Q: What surface of the target does this binder cover?

A: A largely helical face of homoserine dehydrogenase from Pseudomonadota, possibly a single domain of the enzyme, along with neighboring loops. The surface mixes charged and polar side chains with hydrophobic patches. All structures and changes in binding here come from computation, not measurement.

Q: Here is the target: MEQQNIAIIGLGRVGAVFLERLLQLDKHGINIVCVAELKETSGRLLAQDNEVKIVDLAEMITISNEIEIIFDFTGDDKTRKTLRDKLALVNNHYTIVAPENIAKIIWAVMGNQIPFPDFHNEKGY

And the starting binder, a nanobody numbered sequentially along its chain: QVQLVETGGGLVQPGGSLRLSCTASGFTFSENSMTWYRQAPGKQRELVAVIFAKGDRTNYTDSVRGRFTISRDNTKNMVYLQMNSLKPEDTAVYYCNVLGSDSWGQGTQVTVSS

The predicted pose of the binder on its target:
């Protein structure tokens, strides 16, 4: 069975729910390679509790050849640009960086009863 | 609409204990993880504890680990925070919430003072 290898950057309100739903589902075909979160958020605590590998952005780039999709839930255009630039520097042309608007679509598809947070993360995380 | 009502705050001496309660509505309670946050005067709201929906597993920030216990009662749609060995640094307004929500209740004041 083919695995979709993903990473998540930002485990605030949106990223935390995304991670939780993935861990709650008896999902085959999705492998969470790593996550990145700088602050002590509920999503970071969830990752620790489930032994999901937590890395910084530099480490994520060094292993990016193992990652097919990076979900960027930081809401920070600067972070997204940095990711794409660093991926290009390591000659990685196949890792997709999925921005927050993709997260809104996934949120809707998941059938969440909680509205997508009206959160503008101008600082990123 | 998500609605949260926090109760149980009060004035307590250092080393004392309090038990906070939160009634939640507007979503399927048993399928959602619940959190406690706190906000001290002049500070940003910070996470305290989380209780996950599946398996009733819990986790805590380092500042409260070993002293606070989060729990839930799915039959009553309630989440609790047992706070032991309270310190002046725990003085804050405490808020419960459901994971992913940015809707807040009024909170309940906890004051730890001699």
């Amino acid at each position: 069975m083919e695995q979709q290898n993903i990473a998540i950057i930002g485990l605030g309100r949106v990223g935390a729910v995304f991670l939780e739903r993935l861990l709650q589902l008896d999902k085959h075909g999705i492998n969470i390679v790593c996550v990145a979160e700088l602050k002590e958020t509920s999503g970071r605590l969830l990752a620790q509790d489930n032994e999901v590998k937590i890395v910084d952005l530099a480490e994520m780039i060094t292993i990016s050849n193992e990652i097919e999709i990076i979900f960027d839930f930081t809401g920070d255009d600067k972070t997204r640009k940095t990711l794409r630039d660093k991926l290009a520097l390591v000659n990685n042309h196949y890792t997709i960086v999925a921005p927050e608007n993709i997260a809104k679509i996934i949120w809707a598809v998941m059938g969440n009863q909680i509205p997508f947070p009206d959160f503008h993360n101008e600082k990123g995380y | 609409q998500v609605q949260l009502v926090e109760t149980g705050g009060g004035l307590v001496q250092p080393g004392g204990s309090l038990r906070l309660s939160c009634t939640a509505s507007g979503f399927t309670f048993s399928e959602n993880s619940m959190t406690w946050y706190r906000q001290a005067p002049g500070k940003q709201r910070e996470l305290v504890a989380v209780i996950f929906a599946k398996g009733d597993r819990t986790n805590y920030t380092d500042s409260v680990r070993g002293r606070f216990t989060i729990s839930r009662d799915n039959t009553k749609n309630m989440v609790y925070l047992q706070m032991n060995s309270l310190k002046p640094e725990d003085t804050a307004v405490y808020y419960c919430n459901v994971l992913g929500s940015d809707s807040w209740g009024q909170g309940t004041q906890v004051t730890v003072s001699s």

Each mutant is compared with the parent sequence, the best binder design so far. What does T35S do?

A: It is predicted to impair binding. The binder's Thr35, in CDR1, only grazes target Ser42, yet the serine mutant has no reliable pose. So faint a contact doesn't explain the loss.

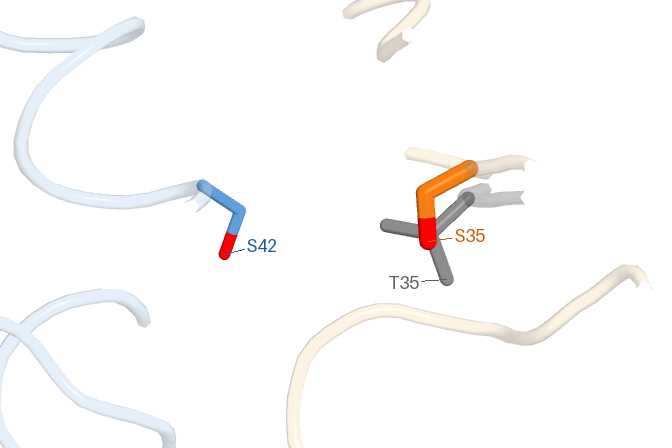
T35S beside target Ser42, with the old side chain gray, the new one orange and target residues blue. In every panel, a dashed line is a polar contact in that particular model; the text follows the consensus of the predictions, so the two can differ.

Q: And A53Y, in CDR2?

A: Predicted binding is essentially unchanged. Alanine hardly reaches target Glu20 and Gln24, whereas tyrosine lies against both and hydrogen-bonds to Gln24. The binder's Phe52 loses target Asp49, which may offset the gain. The parent sequence stays.

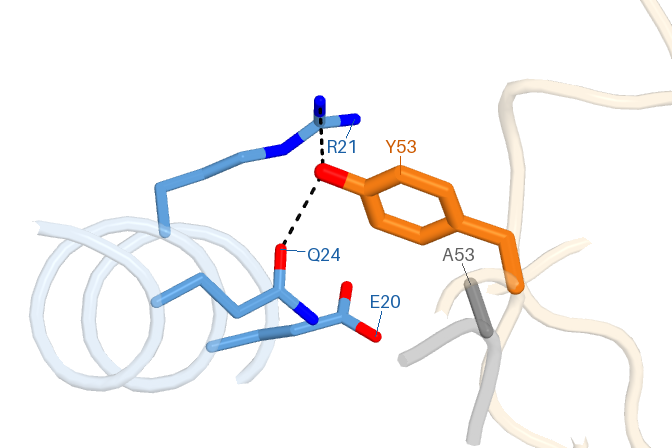
A53Y with target Glu20, Arg21 and Gln24.

Q: What about D102N, in CDR3?

A: This mutant is expected to be a weaker binder. Aspartate rests against target Arg13 and Pro117 and hydrogen-bonds to the Asp118 backbone; with asparagine, the binder's placement becomes uncertain. Asparagine is similar in size but neutral, and what it disturbs is unclear.

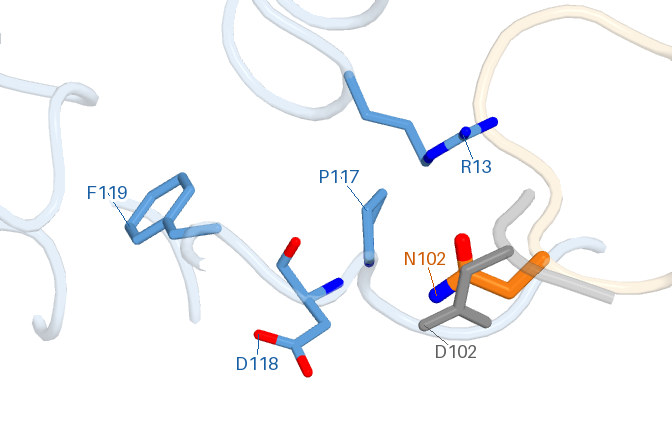
D102N with target Arg13, Pro117, Asp118 and Phe119.

Q: How does A53I/K54I fare?

A: It is predicted to stabilize the complex and becomes the parent sequence. The binder's Ile53 settles against target Glu20 and Gln24, while Ile54 adds Glu20 and Leu23 to the Gln24 contact lysine made. The isoleucines plausibly cover the leucine and the carbon stems of its polar neighbors, though their shares can't be separated. Elsewhere, binder Asn59 gains a hydrogen bond to target Asp49, while binder Leu47 and Val50 lose target Leu45, and Phe52 loses Asp49.

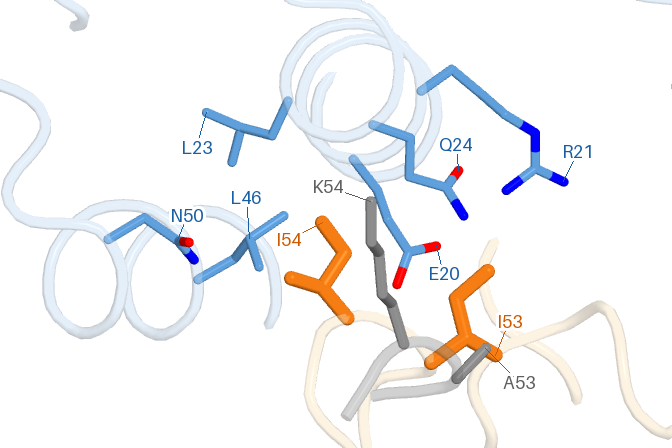
A53I/K54I with target Glu20, Leu23, Gln24 and nearby residues.

Q: What happens with N32Y, in CDR1?

A: It is expected to help, and it is carried forward. Asparagine only brushes target Arg21 and Ile114 in this parent sequence. Tyrosine sits against target Gln113 and Ile114 and hydrogen-bonds to the Gln113 backbone, so a long aromatic side chain seems to suit this loop. Binder Asn59 also moves against target Asp49, while Phe52 loses target Leu45.

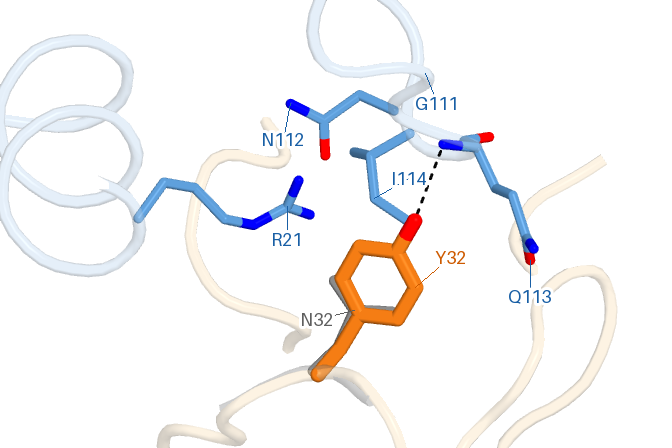
N32Y with target Arg21 and the loop from Gly111 to Ile114.

Q: And Y32D/S33D?

A: The pair is predicted to impair binding severely, leaving no dependable pose. It removes the tyrosine's hold on the target loop and replaces binder Ser33, which hydrogen-bonds to target Glu20. An aspartate there would probably repel the glutamate, but either mutation could be responsible.

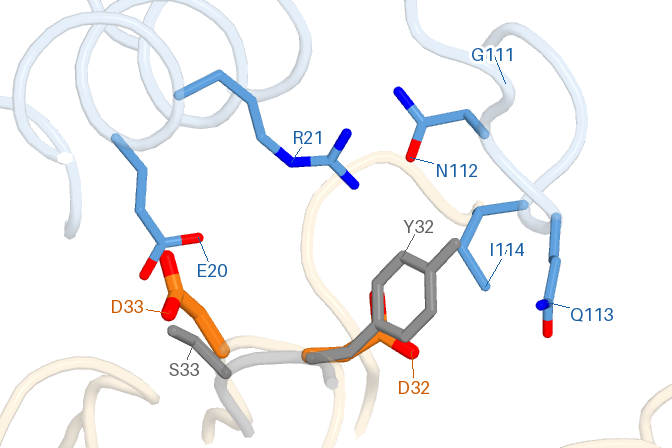
Y32D/S33D laid onto the parent sequence's pose, with target Glu20, Arg21, Gln113 and Ile114.

Q: What does G100Y do in CDR3?

A: It ranks far lower. The binder's glycine lies just within reach of target Arg13, Val17, Trp107, Ile114 and Pro117, and the tyrosine mutant can't be placed with confidence. There may be no room for a side chain, or the loop may need glycine's backbone freedom.

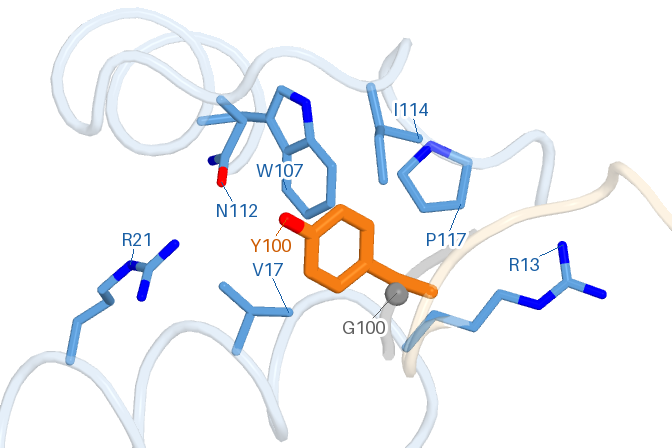
G100Y among target Arg13, Val17, Trp107, Ile114 and Pro117.

Q: What about L99M, next door?

A: This mutant is expected to be a stronger binder and becomes the parent sequence. Leucine contacts target Ala16 and Val17; methionine keeps Ala16 and trades Val17 for Glu20 and Ser42. Its flexible, unbranched chain apparently reaches across to another helix. Binder Val2 also picks up target Ile114.

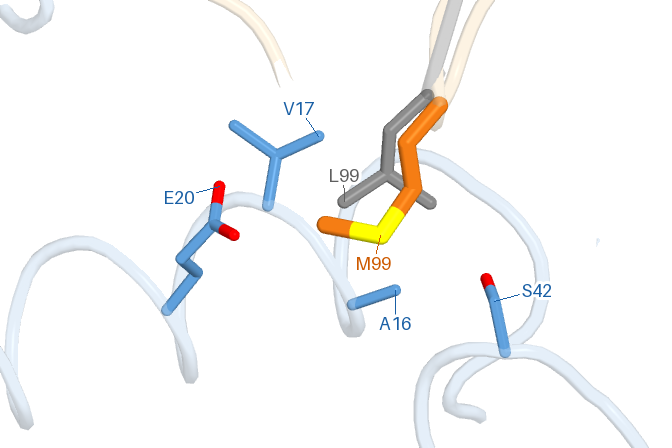
L99M with target Ala16, Val17, Glu20 and Ser42.

Q: How does D102T compare?

A: It ranks about level, so aspartate stays. Threonine keeps target Pro117 and rests against Arg13, but gives up the salt bridge aspartate now makes with Arg13 and the hydrogen bond to the Asp118 backbone. The charge therefore seems dispensable in this parent sequence, and its removal alone may not explain the asparagine result.

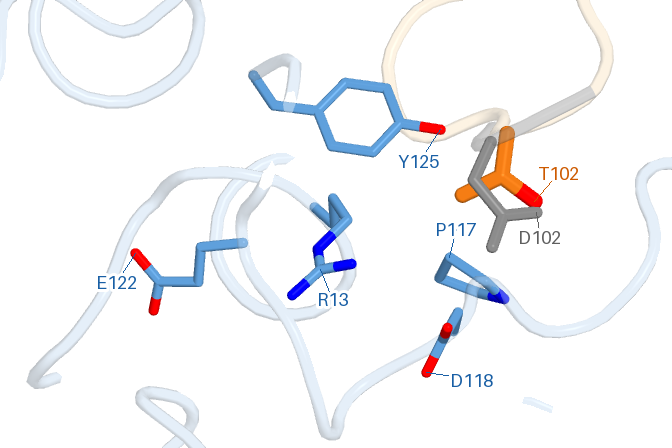
D102T with target Arg13, Pro117, Asp118, Glu122 and Tyr125.

Q: And T35Y/V98Y?

A: A large destabilization of the complex is predicted, with no trustworthy pose. Binder Thr35 sits near target Ser42, and Val98, in CDR3, leans on target Ile114. Crowding by either large ring is plausible.

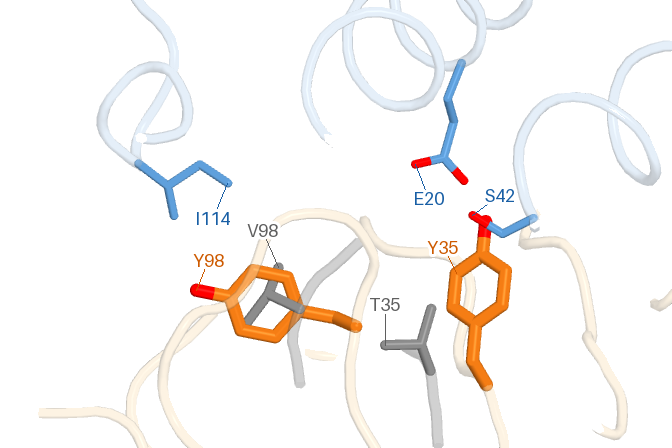
T35Y/V98Y with target Glu20, Ser42 and Ile114.

Q: What does N59H do in CDR2?

A: It is expected to hurt badly. Asparagine contacts target Leu45 and Asp49 and hydrogen-bonds to the latter, while histidine keeps only Leu45. Binder Val50 also loses target Ser42, and Asp62 loses its backbone hydrogen bond to target Glu40. The compact amide seems to fit where a ring does not.

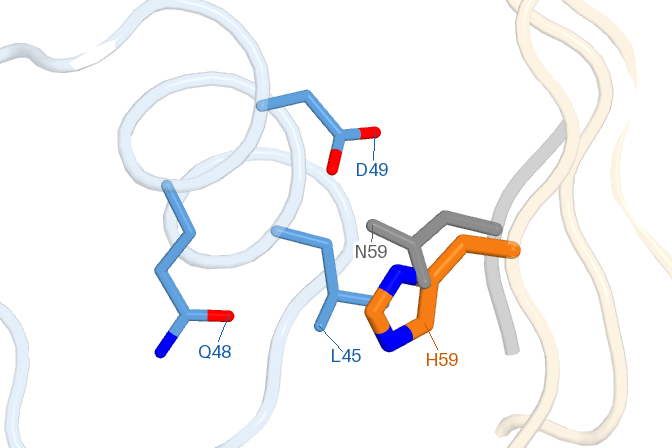
N59H with target Leu45, Gln48 and Asp49.

Q: What about G55R/D56G, in the same loop?

A: The pair is predicted to improve binding, and both mutations are kept. Neither original residue touches the target steadily. Binder Arg55 now reaches a hydrogen bond with target Asn50, while Gly56 stays clear and Val2 loses target Ile114. Removing an acid and adding a base near target Asp49 may also help, but neither mutation appears alone.

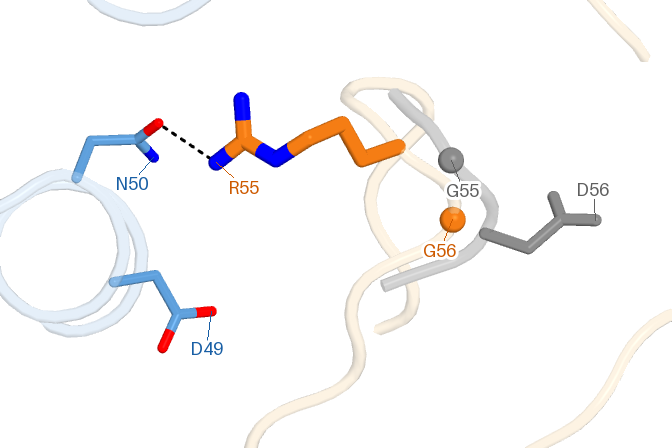
G55R/D56G with target Asp49 and Asn50.

Q: How does T35H fare?

A: It ranks lower. Histidine presses against target Ser42 and hydrogen-bonds to it, where threonine hardly touches, and binder Asp102 gains packing on target Arg13. However, binder Met99 loses Ser42 and Asp62 loses its bond to target Glu40. With smaller and larger replacements both disfavored, threonine may be supporting the surrounding fit.

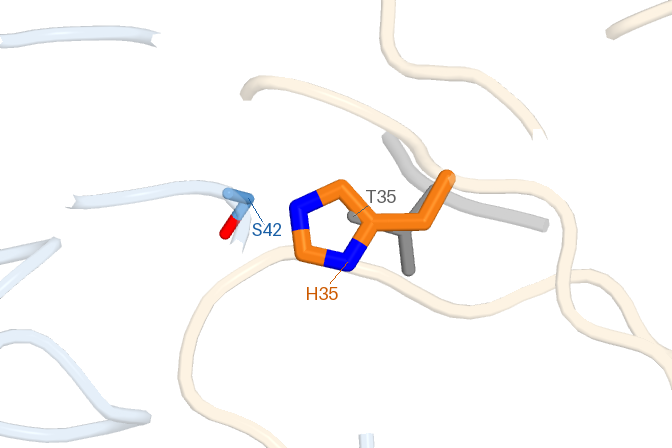
T35H beside target Ser42.

Q: And G100S?

A: This mutant is expected to be a much weaker binder. Serine rests on target Arg13, where glycine skims Arg13, Val17, Trp107 and Pro117. That even a small side chain is so costly supports the idea of a tight space or a backbone shape that needs glycine.

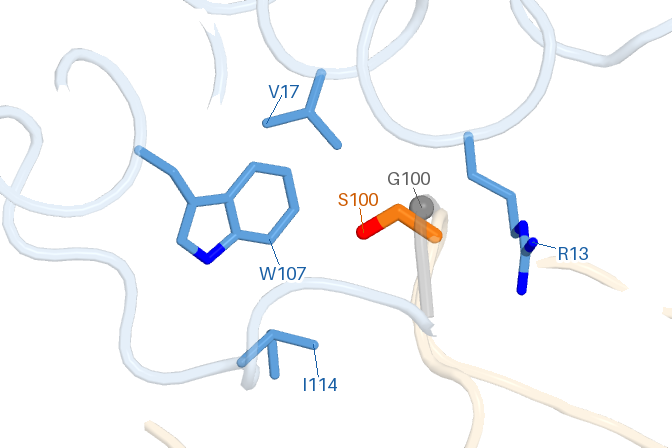
G100S with target Arg13, Val17, Trp107 and Ile114.

Q: What happens with F27W/I54V?

A: Binding is predicted to be greatly impaired. In CDR1, tryptophan keeps phenylalanine's contacts with target Gln113 and Ile114, but binder Thr28 and Tyr32 lose their hydrogen bonds to Gln113. The shorter valine only skims target Glu20, Leu23 and Gln24, which isoleucine covers. Either loosened patch could account for the drop.

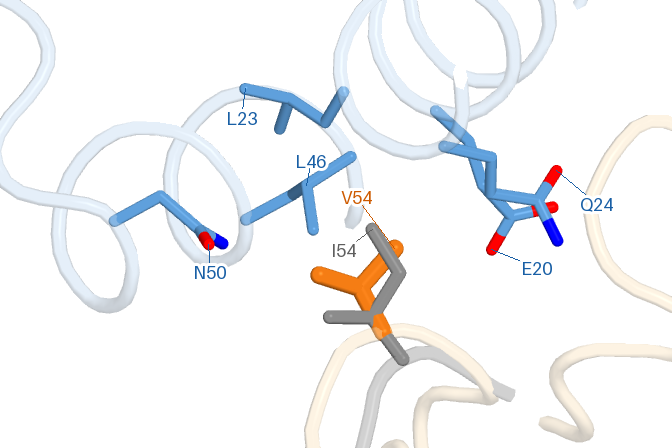
I54V with target Glu20, Leu23, Gln24, Leu46 and Asn50.

Q: And I54L/R57K?

A: No real change in binding is expected, and the parent sequence stays. Leucine keeps target Leu23 and Gln24 but loses Glu20. Lysine lies against target Asp49, which arginine by now scarcely touches, and binder Met99 picks up target Val17. These conservative swaps may each be neutral, or may cancel.

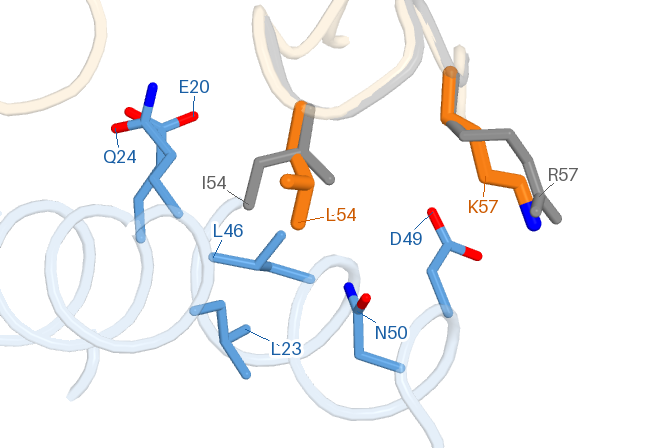
I54L/R57K with target Glu20, Leu23, Gln24 and Asp49.

Q: What does I53V do?

A: It ranks about the same, so isoleucine remains. Valine pulls back from target Glu20 and Gln24 at no evident cost. Together with the neutral A53Y, this suggests that packing at binder position 53 matters little, and that Ile54 may supply more of the benefit of A53I/K54I.

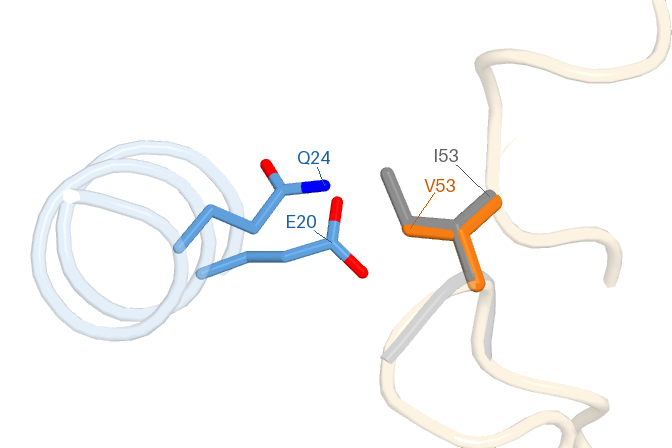
I53V with target Glu20 and Gln24.

Q: What about F52Y/N59F?

A: It is predicted to destabilize the complex sharply, and the pose shifts. Binder Tyr52 keeps target Leu46, trades Leu45 for Glu20 and Ser42, and hydrogen-bonds to Ser42. Binder Phe59 keeps Leu45 and gains Thr41 and Ser42, but gives up Asp49. Despite new CDR2 hydrogen bonds, binder Leu47 loses target Thr41 and Ser42, and Val50 loses Ser42. The result echoes N59H, though the tyrosine may share the blame.

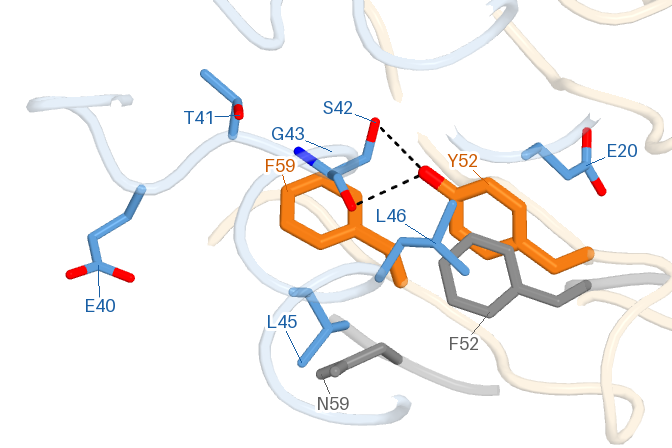
F52Y/N59F with target Glu20, Thr41, Ser42, Leu45 and Leu46.

Q: And E31D/S33R?

A: The mutant ranks far lower and has no credible pose. Binder Glu31 only brushes target Gln113, while Ser33 hydrogen-bonds to target Glu20. Arginine complements that charge but may be too bulky. Both mutants that replace Ser33 lose the pose, although each carries another mutation.

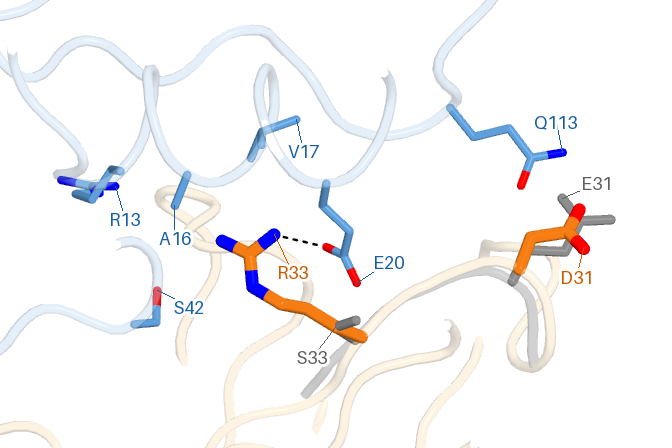
E31D/S33R with target Arg13, Glu20, Ser42 and Gln113.

Q: Which design is best overall?

A: The one carrying N32Y/A53I/K54I/G55R/D56G/L99M. It ranks far higher than the start, and its interface is predicted with confidence.

Its sequence is: QVQLVETGGGLVQPGGSLRLSCTASGFTFSEYSMTWYRQAPGKQRELVAVIFIIRGRTNYTDSVRGRFTISRDNTKNMVYLQMNSLKPEDTAVYYCNVMGSDSWGQGTQVTVSS

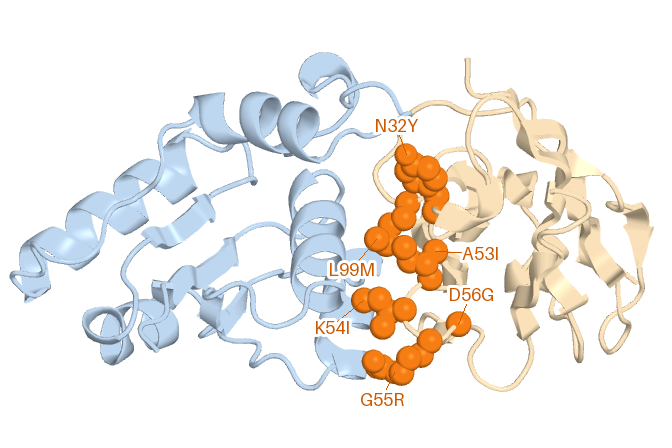
The final complex, with the target pale blue, the binder pale orange and side chains that differ from the start as orange spheres.

Q: What does this target want from a binder?

A: The predictions favor hydrophobic cover held in place by compact polar contacts. The target's Gln113–Ile114 loop takes the binder's aromatic Phe27 and Tyr32, a hydrogen-bonding Thr28 and a small Val98. The helix bearing Glu20, Leu23 and Gln24 suits isoleucine or perhaps leucine at binder position 54 and a small hydrogen-bond donor at 33, with flexible Met99 reaching across to target Ser42.

Along the target's Thr41–Asn50 stretch, the favored binder has hydrophobic Leu47, Val50 and Phe52, the amide of Asn59 at Asp49, and Arg55, accompanied by Gly56, reaching Asn50. Binder position 53 is permissive, and 102 accepts aspartate or threonine beside target Arg13, though asparagine is disfavored.

The predictions argue against replacing binder Gly100 or Thr35, putting a ring at 59 and, less certainly, placing charge or bulk at 33. They also disfavor new hydrogen bonds that come at the expense of the neighboring fit.